Binding a Mixed-Charge Surface of a DUF1330 Protein with a Nanobody

A surface that sets positive and negative charges side by side poses an awkward problem: a binder side chain that pairs with one residue may be repelled by its neighbour. The site considered here, on a bacterial DUF1330 domain-containing protein, mixes arginines, carboxylates and nonpolar groups across helices and strands.

The target sequence is: MRYARAIIGTHRNRPLHDFMPDSAPAYLIGHITIKDEAKWARYRAGVPATLEPWGGELVFRGRRAAVLAGHHDATDTVVLRFPDLASLQGWFNSSAYQALIPVREQAADVVLVAYES

The starting nanobody (VHH) is: QVQLQESGGGLVQAGGSLRLSCTTSGFTSRILELSWFRQAPGEEREFVGEILTNSGSTRYADSVKGRFTISRDNAKNTFYLQMNSLKTEDTAVYYCARELSYSPSDPGVGSSPWGQGTQVTVSS

A model of the two together, with the target as the first chain:
């Protein structure tokens, strides 16, 4: 499935390594409806320490201003950025993050989606 | 690093008003969100409210909606909690807390998100 990219690659003065999947950042986008403010605050306070071993960055936190098209019930959104998809997956499956899930589930309804870039 | 210092606490009669300050210093442009919490003796810290630093959008706990307001003065690197119509159950140590944009290359991010706290006492 890479033959078309090889043709396009002749226009680039870069090594082939630039196309390795693990070098591209990955993003987690979370859509959040808060059920319990105190537990949500406890969850949020615990998350940064879980990100550090995996190179995770908190790069966006927003509140829904309007739904411009379609349907979207969540009130809050966060975006995390990781060095690659493997790091994002490692973080999510880590014992440190998994330990926060019980309080997260009591605190909010969430939809967490990972994206490649 | 980012440092937080609360001030403005004190003794106030029920029905009165008080304004708390949270003065920030260091790499303050990295603050994505600032929040206020409070803790009464023997209780867990309770969320009071938050402000998103870019939009100024605020959100409050039900127990304080309509009575408390969070604002920011960018010129002074200071966030405020205006507390009106105070009740005895508002008595607590009040803390500000921050959430930063996080980068692994910035060694200041691992520090505590909390300030030192300021006591508010509401007498009947």
């Amino acid at each position: 499935m890479r033959y078309a990219r090889a043709i396009i690659g002749t226009h680039r003065n870069r090594p082939l390594h630039d196309f390795m999947p693990d070098s591209a950042p990955a993003y987690l986008i979370g859509h959040i409806t808060i059920k319990d403010e105190a537990k949500w605050a406890r969850y949020r306070a615990g998350v940064p320490a879980t990100l550090e071993p995996w190179g995770g960055e908190l790069v966006f936190r927003g509140r829904r201003a309007a739904v411009l098209a379609g349907h979207h019930d969540a009130t809050d959104t966060v975006v995390l950025r990781f060095p690659d998809l493997a790091s994002l997956q490692g973080w999510f499956n880590s014992s440190a993050y998994q330990a926060l899930i019980p309080v997260r589930e009591q605190a909010a309804d969430v939809v967490l989606v990972a994206y490649e870039s | 690093q980012v440092q937080l210092q609360e001030s403005g606490g004190g003794l106030v009669q029920a029905g009165g008003s008080l304004r708390l300050s949270c003065t920030t210093s260091g790499f303050t442009s990295r603050i994505l969100e600032l929040s206020w919490f409070r803790q009464a003796p023997g209780e867990e810290r309770e969320f009071v409210g938050e402000i998103l630093t870019n939009s100024g959008s605020t959100r409050y706990a039900d127990s304080v909606k309509g009575r408390f307001t969070i604002s920011r003065d960018n010129a002074k690197n200071t966030f405020y909690l205006q507390m009106n119509s105070l009740k005895t159950e508002d008595t607590a140590v009040y803390y500000c807390a921050r959430e930063l944009s996080y980068s692994p290359s910035d060694p200041g991010v691992g520090s505590s998100p909390w300030g030192q706290g300021t006591q508010v006492t509401v007498s009947s």

Residues are numbered sequentially along each chain, without an antibody numbering scheme. All structures are computed, and each substitution's effect is inferred from the modelled interface rather than measured. Every candidate is made from, and compared with, the best design so far, called the template.

In the starting model, the binder's Glu33 in CDR1 forms a salt bridge with target Arg44, its Glu50 in CDR2 with Arg44 and Arg63, and its Glu99 in CDR3 with Arg44 and Arg61. With the charges reversed, binder Arg59 pairs with target Glu37. The binder's Leu32 rests against target Leu58, whose backbone is hydrogen-bonded to that of binder Tyr102.

The first candidate, Glu50→Asp in CDR2, is predicted to strengthen binding. The shorter side chain keeps the salt bridge to target Arg63, gives up the one to Arg44, and trades proximity to Asp76 for proximity to Glu37. Binder Arg59 now pairs with target Asp76, so the benefit may come from giving that aspartate a positive neighbour in place of a negative one. Asp50 is carried forward.

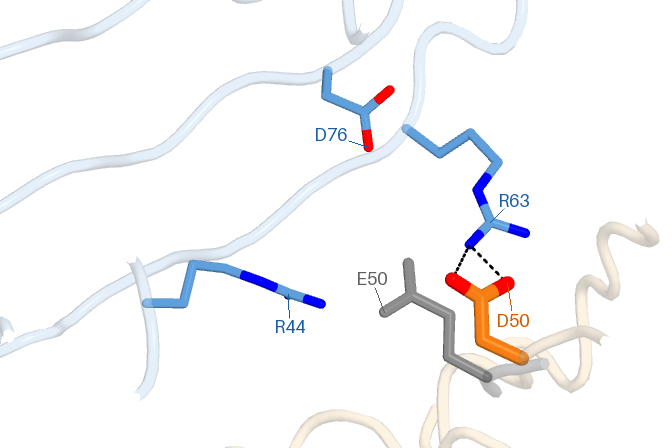
Glu50→Asp, with the old side chain in gray, the new one in orange, and target Arg44, Arg63 and Asp76 in blue. Only one of the repeated predictions is pictured each time, with dashes for its possible hydrogen bonds; the description keeps to bonds found in a majority of the models.

Combining Leu32→Phe in CDR1 with Glu99→Met in CDR3 gives a better predicted binder, which becomes the template. Phe32 reaches target Arg61 as well as Leu58. Met99 cannot form the glutamate's salt bridges but still lies against target Arg44, Leu58 and Arg61, while binder Trp114 gains contact with target Ala41. Packing may compensate for the lost charge pairing, although neither substitution can be credited alone.

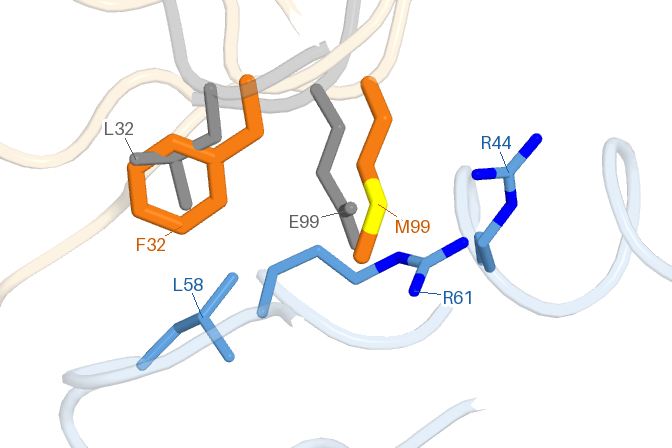
Glu99→Met and Leu32→Phe beside target Arg44, Leu58 and Arg61.

Arg59→Ile in CDR2 is predicted to weaken binding greatly and is not kept. In the template, this arginine pairs with target Glu37 and lies against Arg63 despite their shared charge. The candidate cannot be placed reliably on the target, so its contacts are unknown, but a short, branched hydrocarbon plausibly lacks the reach and polarity this position requires.

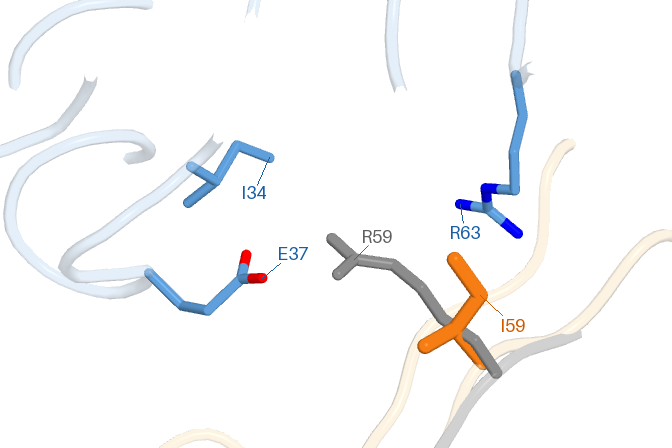
Arg59→Ile overlaid on the template's pose, with target Ile34, Glu37 and Arg63.

The candidate bearing Asp50→Tyr in CDR2 and Pro113→Ile in CDR3 is a far poorer predicted binder, and the template stands. It removes the carboxylate paired with target Arg63 and the proline resting on target Ala45, and no dependable binding arrangement emerges. Lost charge, added bulk or an altered loop shape could each be responsible.

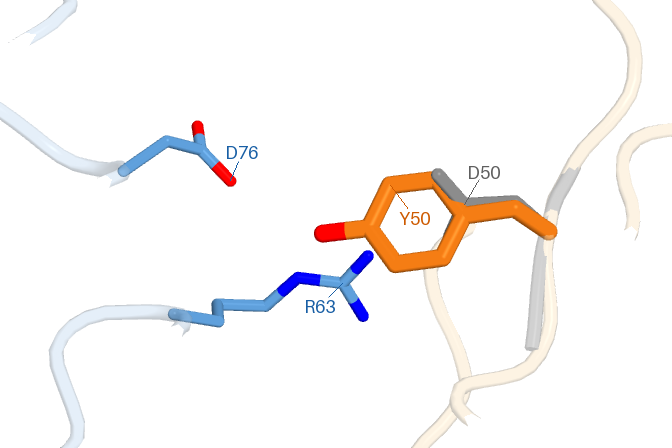
Asp50→Tyr overlaid on the template's pose, with target Arg63 and Asp76.

Leu52→His in CDR2, together with the reversions Phe32→Leu and Met99→Glu, is predicted to improve binding. Leu52 offered only packing against target Arg61 and Arg63, whereas His52 hydrogen-bonds to the Arg61 backbone while still touching Arg63. Glu99 recovers its salt bridges, and binder Glu33 gains one with target Arg63, though binder Arg59 parts from target Glu37. This new template differs from the first candidate only by His52, which ties the net gain to the histidine, probably through its ability to satisfy a polar backbone group on the target's strand.

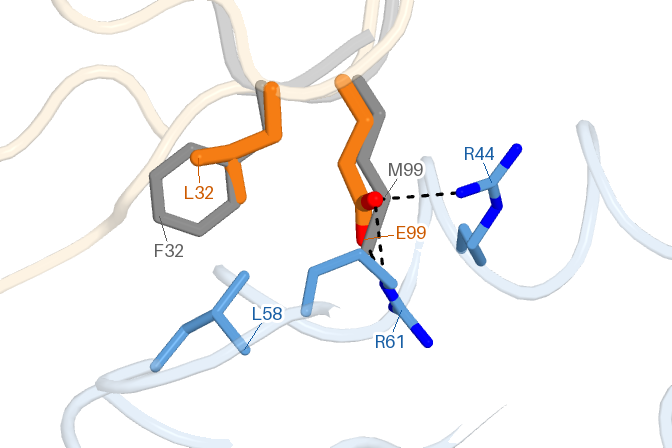
Met99→Glu and Phe32→Leu beside target Arg44, Leu58 and Arg61.

Leu32→Trp, Leu52's successor His52→Trp, and Ser103→Arg, one in each CDR, are together predicted to be very harmful and are discarded. The new contacts look attractive: Trp32 adds target Phe60, Trp52 spreads over Arg61, Gly62 and Arg63, and Arg103 forms a salt bridge with Glu57. However, the hydrogen bond to the Arg61 backbone disappears, and binder Pro104 leaves target Gly55 and Glu57. The larger side chains may add contact at the expense of fit.

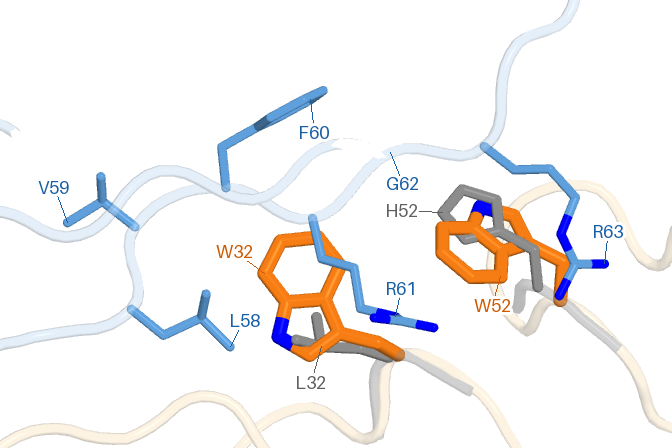
His52→Trp and Leu32→Trp along the target segment from Leu58 to Arg63.

Two CDR3 substitutions, Asp106→Gln and Ser112→Asn, are jointly predicted to be helpful, and both enter the template. Neither position makes a persistent contact with the target before or after the change, so the contacts do not explain the result. An indirect effect on loop conformation or overall charge is possible.

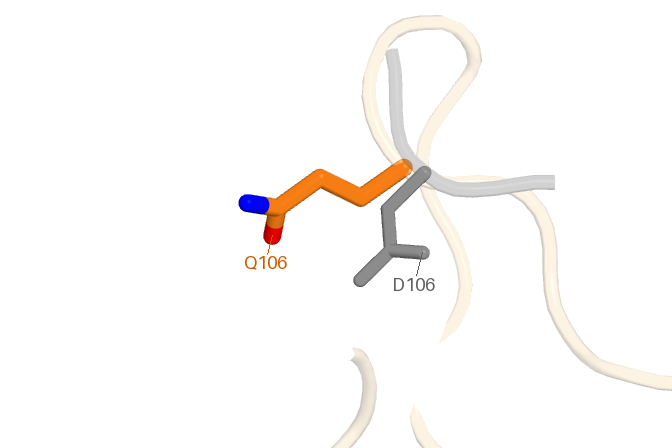
Asp106→Gln, with no target residue near enough to be drawn.

Glu33→Asp in CDR1 with Ser103→Thr in CDR3 is predicted to impair binding severely, leaving the template unchanged. Thr103 touches target Glu57 just as serine did. Asp33 keeps the salt bridge to target Arg44 and escapes the like charge of Asp76, but no longer pairs with Arg63. Lost reach at position 33 is the likelier cause, although an effect of the branched threonine cannot be excluded.

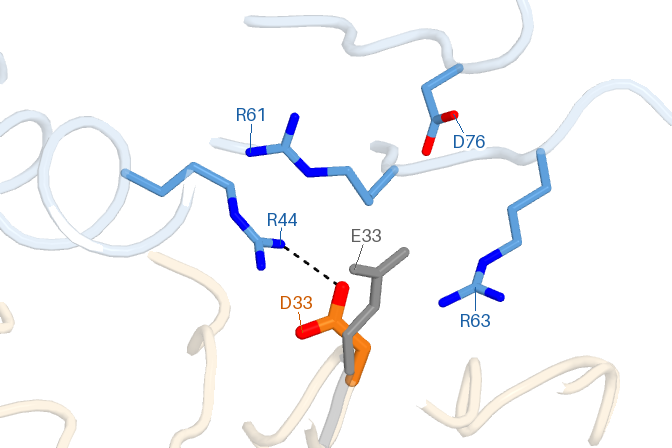
Glu33→Asp among target Arg44, Arg61, Arg63 and Asp76.

A much poorer predicted binder results from Thr58→Arg and Arg59→Gly in CDR2 plus Tyr102→Arg in CDR3, and none is retained. In the template, Thr58 only grazes target Arg63, but Arg59 pairs with Asp76, and Tyr102 nestles among Pro48, Leu51, Glu52 and Gly56. The candidate's placement is uncertain. Removing a salt bridge and an aromatic contact while adding arginines near an arginine-rich site offers several possible explanations.

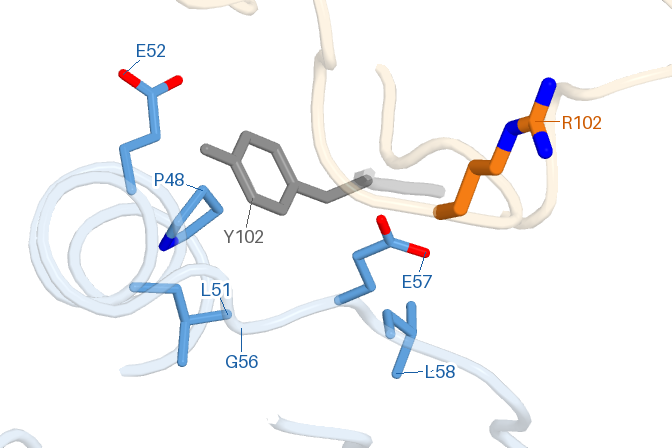
Tyr102→Arg with target Pro48, Leu51, Glu52, Gly56, Glu57 and Leu58.

Ile51→Val in CDR2, with Glu99→Arg and Ser103→Asn in CDR3, is predicted to weaken binding sharply and is also set aside. Ile51 has only marginal contact with target Arg63, and Ser103 lies against Glu57. No trustworthy complex is obtained, but the charge reversal is the natural suspect, since it puts a cation where Glu99 paired with target Arg44 and Arg61.

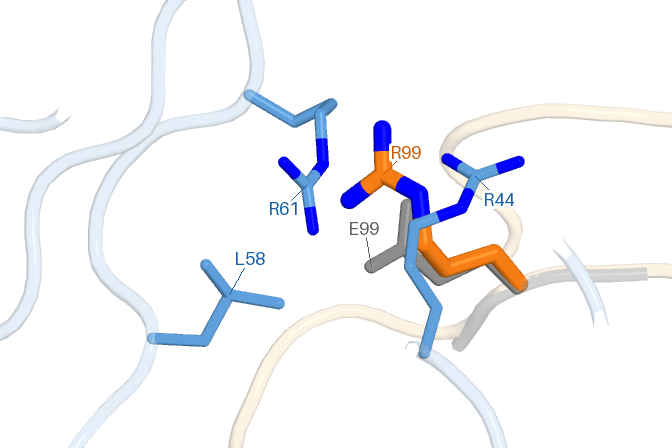
Glu99→Arg overlaid on the template's pose, with target Arg44, Leu58 and Arg61.

Restoring the starting CDR2 through Asp50→Glu and His52→Leu is predicted to be strongly harmful, so Asp50 and His52 stay. Glu50 still pairs with target Arg63 but again approaches Asp76, and Leu52 cannot hydrogen-bond to the Arg61 backbone through its side chain. Binder Glu33 also loses its salt bridge to target Arg63. The outcome agrees with the earlier gains at these positions, without showing how the loss divides between them.

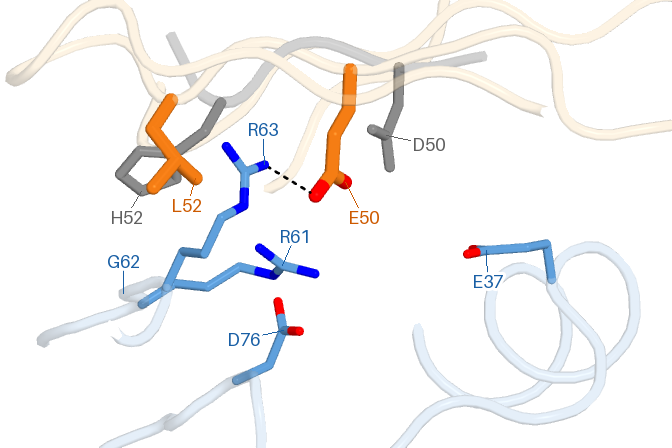
Asp50→Glu and His52→Leu near target Glu37, Arg61, Gly62, Arg63 and Asp76.

Introducing Glu33→Tyr, Arg59→Trp and Leu100→Tyr across the three CDRs is predicted to impair binding greatly, and the template is kept. Leu100 scarcely meets target Leu58, but Glu33 pairs with target Arg44 and Arg63, and Arg59 with Asp76. The candidate has no reliable modelled orientation, which suggests that aromatic bulk is a poor replacement for these charged groups.

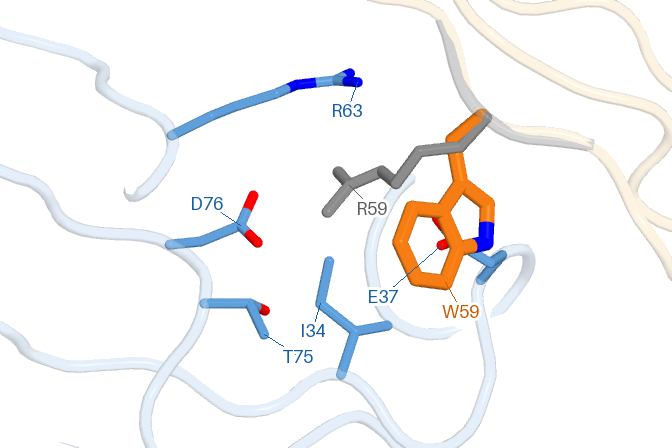
Arg59→Trp overlaid on the template's pose, with target Ile34, Glu37, Arg63, Thr75 and Asp76.

On its own, Tyr102→Glu in CDR3 makes a far poorer predicted binder and is rejected. The tyrosine's packing and its backbone hydrogen bond to target Leu58 are lost, leaving a glutamate that merely brushes Glu57 and Leu58. Binder Ser103 and Pro104 lose their packing too. The ring therefore seems to seat this whole stretch of loop, whereas a carboxylate offers little nonpolar surface and may be repelled by target Glu52 and Glu57.

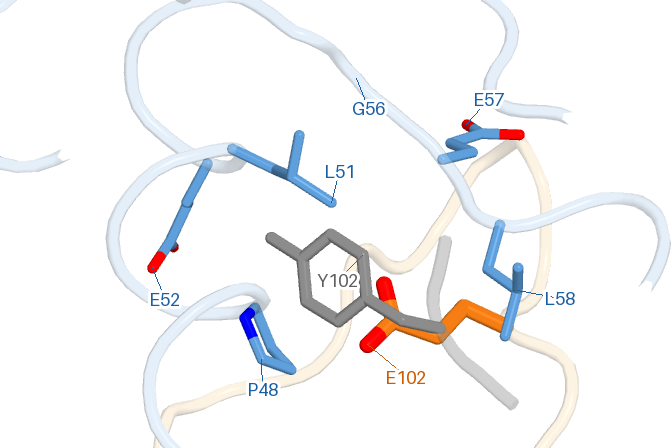
Tyr102→Glu with target Pro48, Leu51, Glu52, Gly56, Glu57 and Leu58.

The single CDR3 substitution Glu99→Thr is predicted to weaken binding greatly and is not adopted. Threonine hydrogen-bonds to target Arg44, but the salt bridges to Arg44 and Arg61 are gone. Because uncharged methionine was accommodated here earlier, alongside Phe32, charge is probably only part of the explanation. Threonine also lacks the length to lie along the arginines.

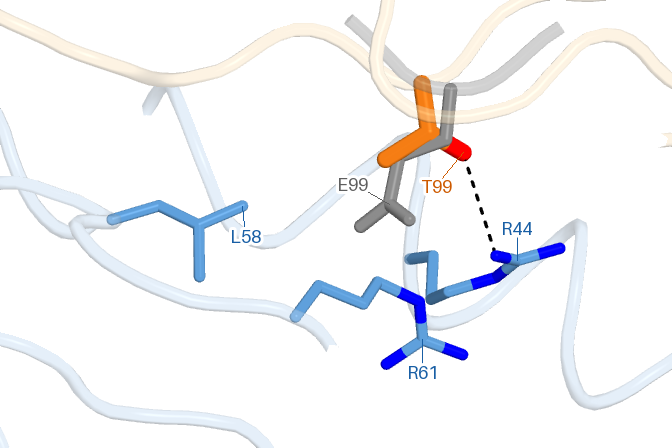
Glu99→Thr beside target Arg44, Leu58 and Arg61.

Glu99→Asp with Ser111→Arg, both in CDR3, is predicted to impair binding, though less severely, and is not carried forward. Asp99 preserves the salt bridges to target Arg44 and Arg61, while Arg111 lightly touches Ala45 from a position that had no stable contact. The contacts do not account for the decline, which could reflect either the shorter acid or the added positive charge.

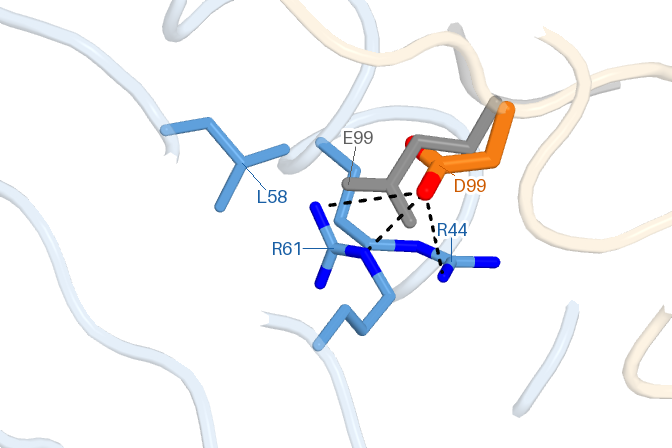
Glu99→Asp beside target Arg44, Leu58 and Arg61.

The best design overall is thus the seventh candidate, a far better predicted binder than the starting nanobody, with a confidently modelled interface. It carries Glu50→Asp, Leu52→His, Asp106→Gln and Ser112→Asn.

Its sequence is: QVQLQESGGGLVQAGGSLRLSCTTSGFTSRILELSWFRQAPGEEREFVGDIHTNSGSTRYADSVKGRFTISRDNAKNTFYLQMNSLKTEDTAVYYCARELSYSPSQPGVGSNPWGQGTQVTVSS

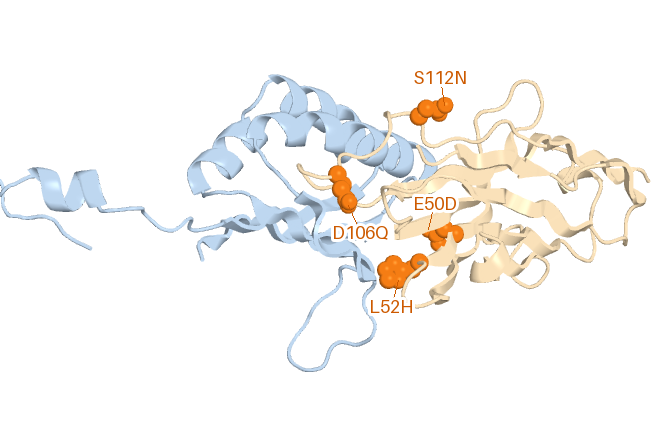
The final complex, with the target in pale blue, the binder in pale orange, and side chains that differ from the start as orange spheres.

The predictions favor a binder that meets target Arg44, Arg61 and Arg63 with carboxylates of suitable length: glutamate at binder positions 33 and 99, and the shorter aspartate at 50. Methionine is a workable alternative at 99, at least alongside Phe32. They also favor histidine at 52 to engage the target's backbone, arginine at 59 within reach of target Glu37 or Asp76, and tyrosine at 102 to hold CDR3 against the patch around target Pro48 and Leu51. Binder Leu32 and the framework residues Phe37 and Phe47 supply further packing, while Gln106 and Asn112 are favored as a pair for reasons that remain unclear. The predictions disfavor isoleucine at 59, threonine at 99 and glutamate at 102 and, on the less direct evidence of combined substitutions, a positive charge at 99 or bulky aromatics in place of the polar residues at 33, 50, 52 and 59.